The starting design was a nanobody directed against a radical SAM C-terminal extension domain-containing protein from Oscillospiraceae, and it met the target with both its loops and its framework.

Target sequence: MGIRVCVHIINGLPGENKDDMLYTVRETAKLRPDGIKIHLLHILRGTAAEDMLREGKIIPLTLDEYVDIVCDQLAILPPDTVIERITGDGKKNDLVAPLWSLKKFVVLNSIDKEMLRRDSFQGIKYYPGE

Starting nanobody: QVQLVETGGGLVQPGGSLRLSCTASGFTFNSSMPTWYRQAPGKQRELVAVILVSLGFTNYTDSVRGRFTISRDNTKNMVYLQMNSLKPEDTAVYYCNVFGSRSWGQGTQVTVSS

In silico complex, binder last:
Amino acid sequence: MGIRVCVHIINGLPGENKDDMLYTVRETAKLRPDGIKIHLLHILRGTAAEDMLREGKIIPLTLDEYVDIVCDQLAILPPDTVIERITGDGKKNDLVAPLWSLKKFVVLNSIDKEMLRRDSFQGIKYYPGE
Amino acid sequence: QVQLVETGGGLVQPGGSLRLSCTASGFTFNSSMPTWYRQAPGKQRELVAVILVSLGFTNYTDSVRGRFTISRDNTKNMVYLQMNSLKPEDTAVYYCNVFGSRSWGQGTQVTVSS
Repeated sequence: MGIRVCVHIINGLPGENKDDMLYTVRETAKLRPDGIKIHLLHILRGTAAEDMLREGKIIPLTLDEYVDIVCDQLAILPPDTVIERITGDGKKNDLVAPLWSLKKFVVLNSIDKEMLRRDSFQGIKYYPGE
Repeated sequence: QVQLVETGGGLVQPGGSLRLSCTASGFTFNSSMPTWYRQAPGKQRELVAVILVSLGFTNYTDSVRGRFTISRDNTKNMVYLQMNSLKPEDTAVYYCNVFGSRSWGQGTQVTVSS
């Protein structure tokens, strides 16, 4: 196998709870990917998602909720999987929600501090062959 | 396994400059999120600078913005932290890493004192 595998996941999809998002990463971890890009659902102006937000059908993650789930996801990912992205990458002008995602360093720092508070690190709960 | 080695620390007067270097074995910085952290005595380790390589983005904690520059050299698998206009509050052990990693080097001591 000479192919490098990078998996993309999106947190905060409509109808998903924390258990759903963790399940996705547990299944991803079984694949032992070389890299992972962890994305956040961004609701953009002029999309169907914006309509769903207005109708109350999507509730965007708060920063605290995102930090909580990402710390759990990091804990179960293989320690060798390269974290290639962990913040949203939406454009400032188009973004309707969540607006806290525009402050990328704040998001990164919040995740780092929470991992430190948990005395956790990537792979602390990774068990090959489970 | 991942191994990280930080070099370039030292004693410097306020207003001085240092350039820290980080080498890694067991992985490459190529697609990762290289980081610098620091830990002052009696304080928790804090994130100082990051490269989001996939986005071409660098960012810094507010207290060092405009004074510190993170960079990388993929041909040598190295990451650097150029520290200018150093202040006594920059005194700390500095560590390089990639975001999320459990592996830590021994760090390099930076002391800014008159």

Numbering is sequential along each chain, not by an antibody scheme. CDR1 lay along the target's Ile83 to Ile86, CDR2 reached Arg85, Asp89 and Lys104, and the framework covered a helical face running from Phe105 to Leu116. CDR3 sat between Ile86, Ile111 and Gln122. All structures and outcomes here were computed, not measured in experiments.

The first mutant carried M33E and F57E. The binder's Met33 had lain against the target's Ile83 to Ile86 and Leu108, and Phe57 against Lys104. It came out behind the starting design in the prediction. Glu33 only grazed the target, Glu57 found no lasting partner, and several hydrogen bonds disappeared. A new salt bridge from framework Arg45 to the target's Asp112 apparently could not repay the lost hydrophobic packing.

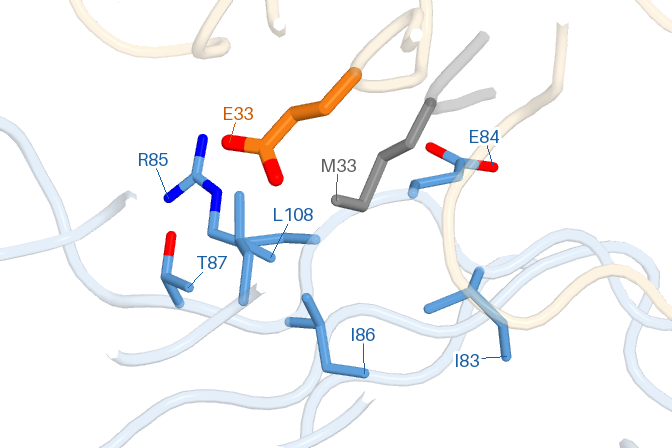
M33E beside the target's Ile83 to Thr87 and Leu108, with the old side chain gray, the new one orange and target residues blue. Throughout, dashed lines are the polar contacts of just the one model drawn; the discussion ignores those that don't recur across predictions.

S32R and L52F changed residues at the margin of contact, Ser32 near the target's Val82 and Ile83, and Leu52 near Thr87 and Leu108. This mutant fell far behind in the prediction. No reliable pose emerged, so the cause is uncertain, though the larger side chains may have lacked room.

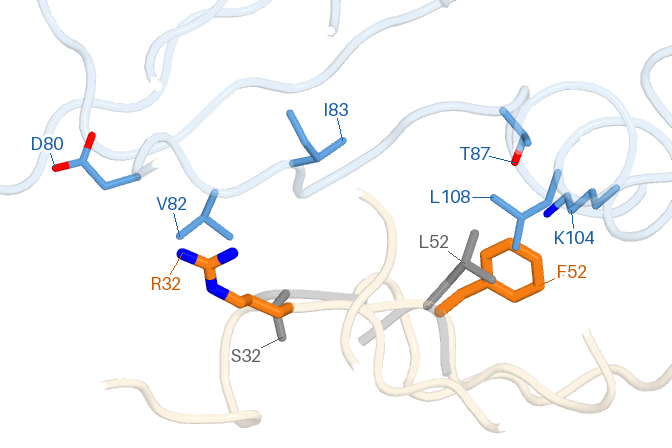
L52F and S32R with the target's Val82, Ile83, Thr87 and Leu108.

Next came L55F and G100L. Leu55 had rested on the target's Arg85 and Asp89, while Gly100 made a backbone hydrogen bond with Gln122. A weaker binder was expected. Leu100 reached the target's Leu74, Asp112 and Met115 but gave up that bond, Phe55 made no steady contact, and CDR1 loosened, which together probably outweighed the gain.

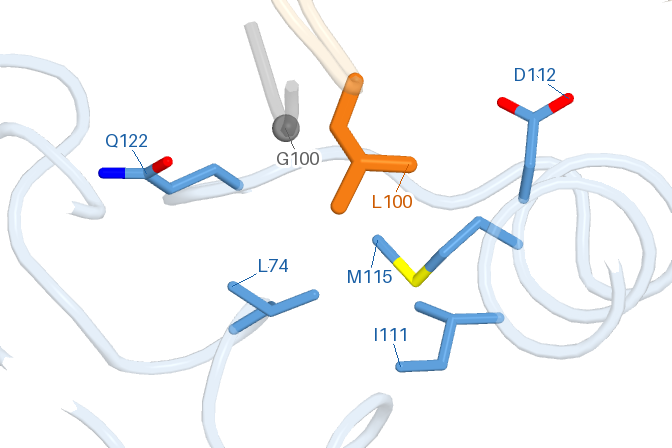
G100L among the target's Leu74, Asp112, Met115 and Gln122.

G100L was then paired with F99W, replacing a phenylalanine seated against the target's Ile86, Leu108, Ile111 and Asp112. The prediction put this mutant far behind. Both new residues reached the target's Leu74, but the Gln122 bond went and the binder's Met33 and Leu47 lost contacts. Enlarging adjacent residues may have pushed the nanobody out of position.

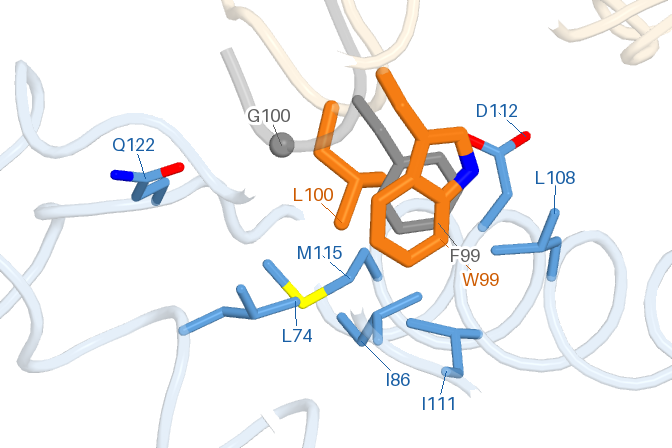
F99W and G100L with the target's Leu74, Ile86, Leu108 and Ile111.

S32D and M33R put charges where CDR1 brushed the target's Val82 and covered Ile83 to Ile86 and Leu108. The mutant was expected to bind much more weakly. It had no dependable pose, but charge would plausibly suit this partly hydrophobic patch poorly.

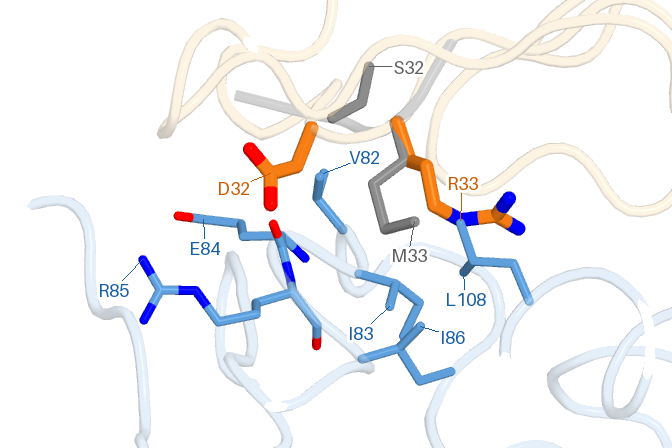
M33R and S32D laid onto the earlier design's pose, beside the target's Val82 to Ile86 and Leu108.

V50M and F57G altered CDR2, where Val50 touched the target's Phe105 and Leu108, and Phe57 touched Lys104. The result was far behind in the prediction. Without a trustworthy pose, crowding by methionine could not be distinguished from a loop loosened by glycine.

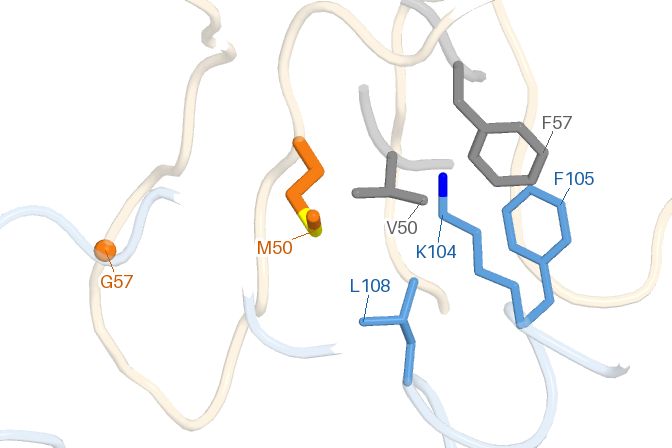
V50M and F57G near the target's Lys104, Phe105 and Leu108.

In the mutant with S32A and S54D, the serines replaced had respectively skimmed the target's Val82 and Ile83 and hydrogen-bonded to the Glu84 backbone. It came out ahead in the prediction and became the best design so far. Ala32 remained marginal, while Asp54 formed salt bridges with the target's Lys37 and Arg85. That charge pairing is the likelier explanation, although the substitutions were not separated. The binder's Ser31 also gained a hydrogen bond to Arg4, while the bonds to Asp112 and Gln122 were lost.

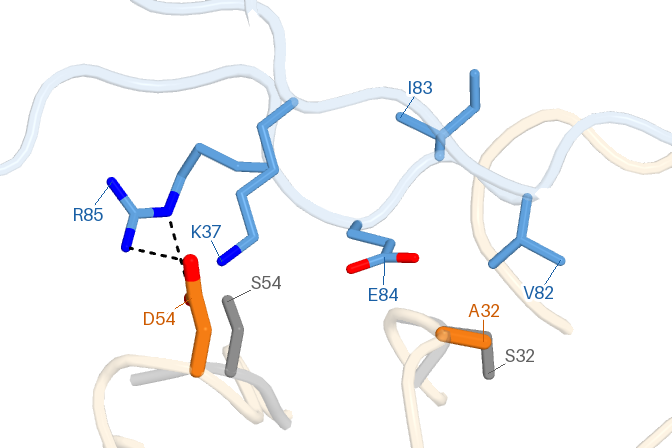
S54D and S32A with the target's Lys37 and Val82 to Arg85.

On this new background came S31M and G100Y. Ser31 had touched the target's Arg4 and Glu84, and Gly100 now hardly reached Gln122. Predicted binding was essentially unchanged. Tyr100 covered the target's Leu74, Ile111, Asp112 and Met115 and restored the Gln122 bond, but Met31 lost the Arg4 hydrogen bond and Leu52 left Lys104. Gains and losses may have cancelled.

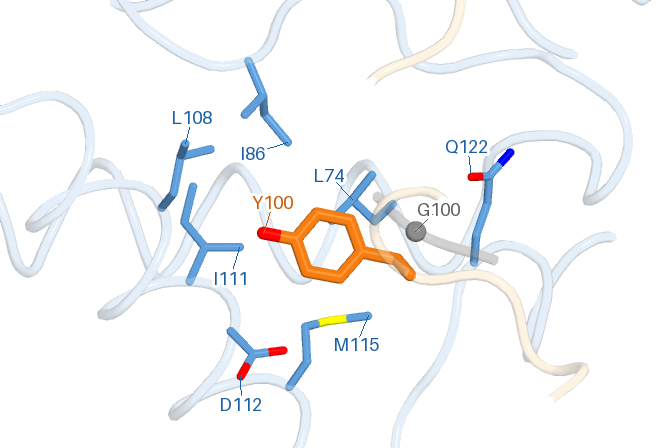
G100Y among the target's Leu74, Ile111, Asp112, Met115 and Gln122.

S31E and R102K replaced that same serine and an arginine lying on the target's Phe121. The mutant drew level with the best design so far in the prediction. Glu31 touched the target's Arg4 and Glu84 without making a salt bridge, and Lys102 kept the Phe121 contact, so the chemistry changed little.

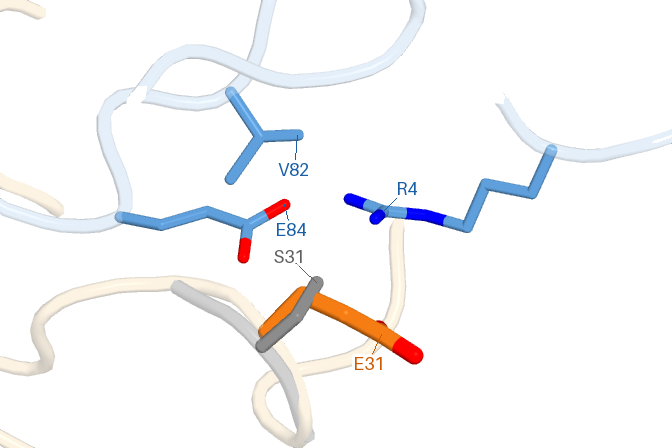
S31E near the target's Arg4, Val82 and Glu84.

With F99H and G100S, polar residues replaced the ring on the target's Ile86, Leu108 and Ile111 and the glycine near Gln122. This was expected to be a weaker binder. His99 hydrogen-bonded to the target's Leu108 backbone and Ser100 touched Leu74, but histidine was probably a poorer match for such a hydrophobic site.

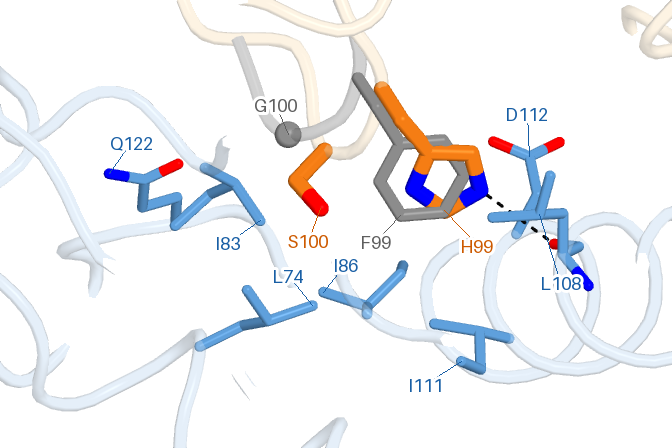
F99H and G100S with the target's Leu74, Ile86, Leu108 and Ile111.

D54E lengthened the acid bridging the target's Lys37 and Arg85, while F57L removed the ring on Lys104. The prediction hardly moved. Glu54 preserved the salt bridges and Leu57 had no steady contact, suggesting that either acid served at 54 and that the ring at 57 was dispensable.

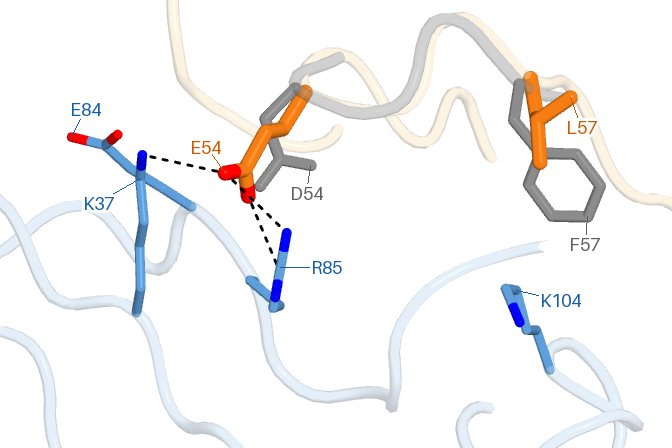
D54E and F57L near the target's Lys37, Arg85 and Lys104.

D54F removed that acid altogether, alongside N59K at a residue touching the target's Phe105. The mutant came out far behind in the prediction. Phe54 still lay against the target's Lys37 and Arg85, but without salt bridges, and Lys59 stayed on Phe105. Losing the charge pairing probably mattered, though adding a lysine near the target's Lys104 may also have hurt.

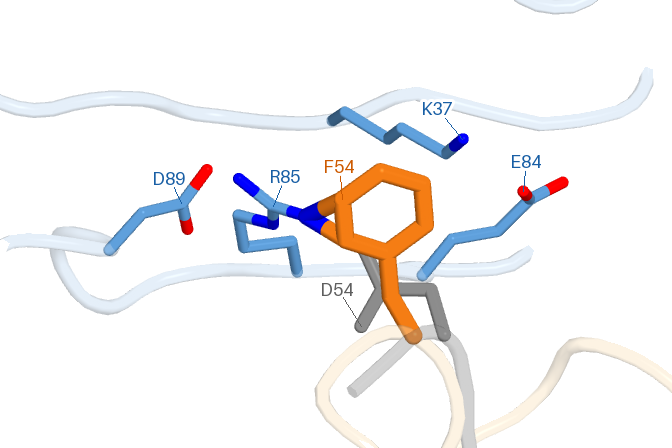
D54F beside the target's Lys37, Glu84, Arg85 and Asp89.

G100V and R102K changed the glycine just short of the target's Gln122 and the arginine on Phe121. Expected to be a stronger binder, this mutant became the best design so far. Val100 packed against the target's Leu74 and Met115 while making the Gln122 backbone bond, which leucine had not managed in its mutants. Phe99 also regained Asp112. Since Lys102 simply kept the existing contact, valine is the likelier contributor, though it was never tested alone.

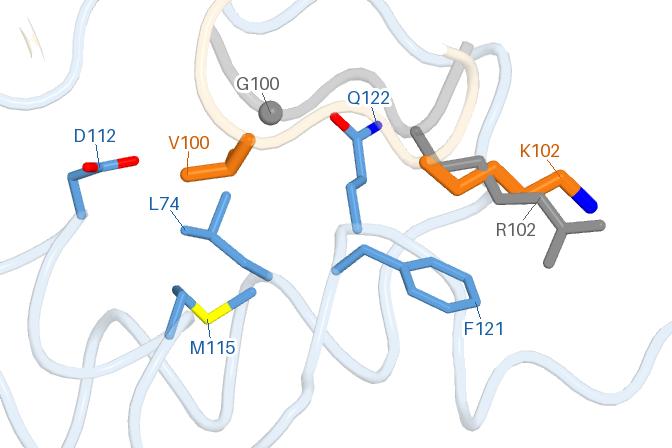
G100V and R102K with the target's Leu74, Met115, Phe121 and Gln122.

S31Y and F57D followed, replacing the serine at the target's Arg4 and Glu84 and the ring on Lys104. The prediction placed this mutant ahead, and both substitutions were carried forward. Tyr31 lay against Arg4 and Glu84, Asp57 made a salt bridge with Lys104, and the binder's Leu52 reached Leu108 as Met33 withdrew from it. Either substitution could have helped, and the earlier Glu57 had formed no such bridge, so charge alone was apparently insufficient.

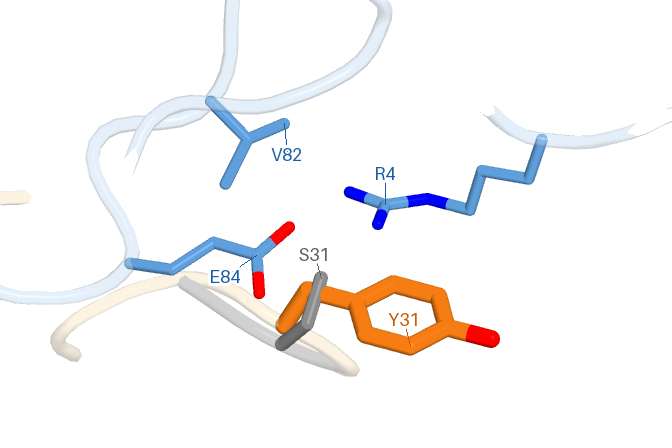
S31Y beside the target's Arg4, Val82 and Glu84.

M33I and F99Y changed neighbours at the target's Ile86, with Met33 also touching Ile83 and Phe99 also touching Leu108, Ile111 and Asp112. Expected binding stayed about the same. Tyr99 kept the hydrophobic contacts and added hydrogen bonds to the target's backbone, while Ile33 touched only Glu84, perhaps offsetting any benefit.

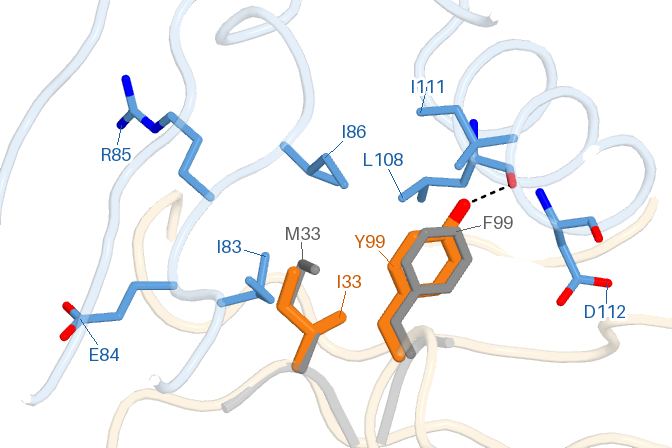
F99Y and M33I with the target's Ile83 to Ile86, Leu108 and Asp112.

D57W and N59M replaced the acid paired with the target's Lys104 and the asparagine on Phe105. The prediction was effectively a tie. Trp57 lay against the target's Asp89 and Lys104, and Met59 against Lys104, Phe105 and Leu108. Broader packing seemingly compensated for the lost salt bridge and for contacts surrendered by the binder's Leu52 and Leu55.

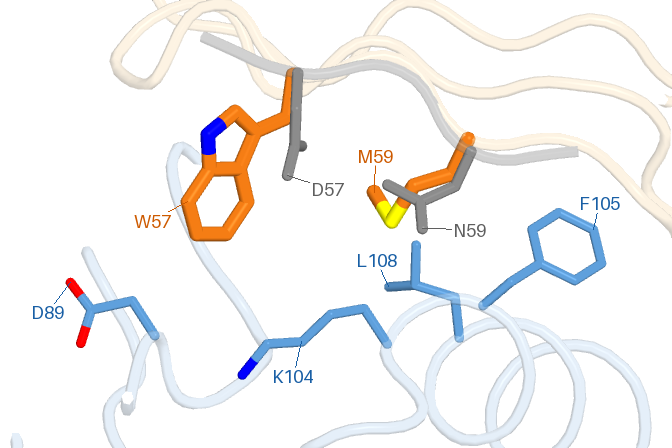
N59M and D57W with the target's Asp89, Lys104, Phe105 and Leu108.

N59D and K102I altered the residues resting on the target's Phe105 and Phe121, respectively. This mutant came out neither ahead nor behind in the prediction. Asp59 added a hydrogen bond to the Phe105 backbone, but Ile102 found no stable contact and some framework packing was lost, possibly an even trade.

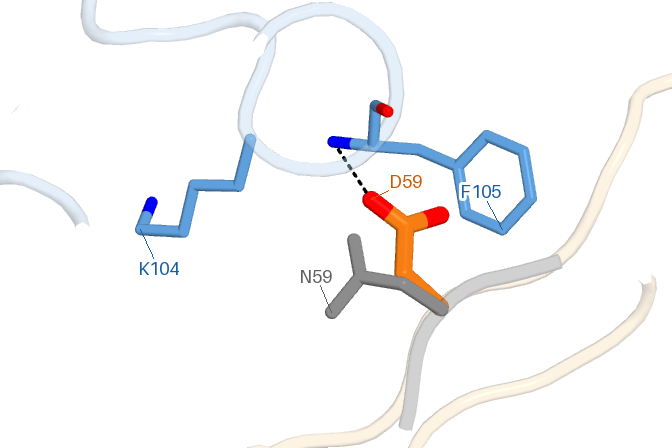
N59D beside the target's Lys104 and Phe105.

N59A and F99E trimmed the asparagine on the target's Phe105 and replaced the ring against Ile86, Leu108, Ile111 and Asp112. The mutant was expected to bind more weakly. Ala59 still touched Phe105, but Glu99 abandoned the hydrophobic contacts and sat close to the target's Asp112, where like charges presumably repelled.

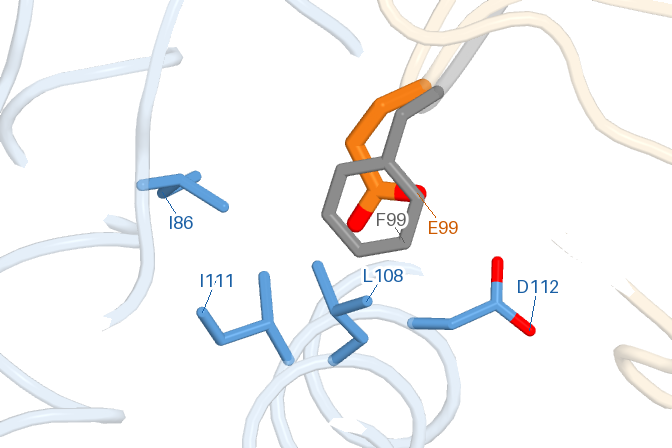
F99E among the target's Ile86, Leu108, Ile111 and Asp112.

The best design overall combined S31Y, S32A, S54D, F57D, G100V and R102K. It came out far ahead of the start in the prediction, with a confidently modelled interface.

Final nanobody: QVQLVETGGGLVQPGGSLRLSCTASGFTFNYAMPTWYRQAPGKQRELVAVILVDLGDTNYTDSVRGRFTISRDNTKNMVYLQMNSLKPEDTAVYYCNVFVSKSWGQGTQVTVSS

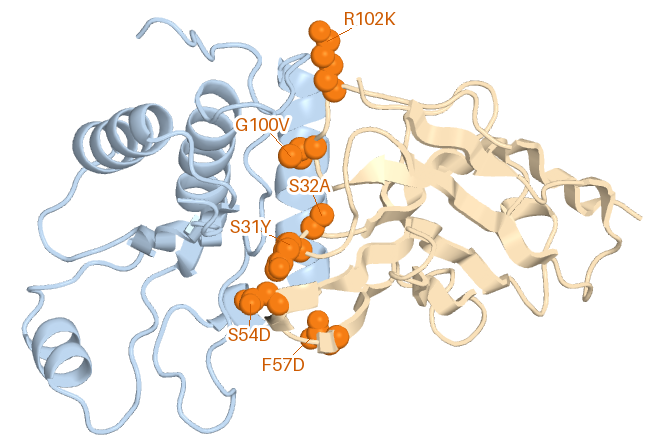
The whole final complex, with the target pale blue, the binder pale orange and side chains that differ from the start as orange spheres.

For this target, the predictions favor a hydrophobic centre with acids at its basic rim. Binder position 99 suits phenylalanine or tyrosine against the target's Ile86, Leu108 and Ile111, and position 100 suits valine, which reaches Leu74 and Met115 while keeping the Gln122 backbone bond. Position 54 wants aspartate or glutamate for the target's Lys37 and Arg85, and aspartate at 57 can pair with Lys104. Met33, Leu47 and Val50 supply hydrophobic packing worth retaining, while positions 31, 59 and 102 appear more tolerant.

The predictions argue against charge at 33, a polar or acidic replacement for the ring at 99, loss of the acid at 54, and tryptophan with leucine at 99 and 100. Position 32 is best kept small, and changes such as Phe52, or Met50 with Gly57, deserve caution. Because every mutant paired substitutions, these preferences remain inferences.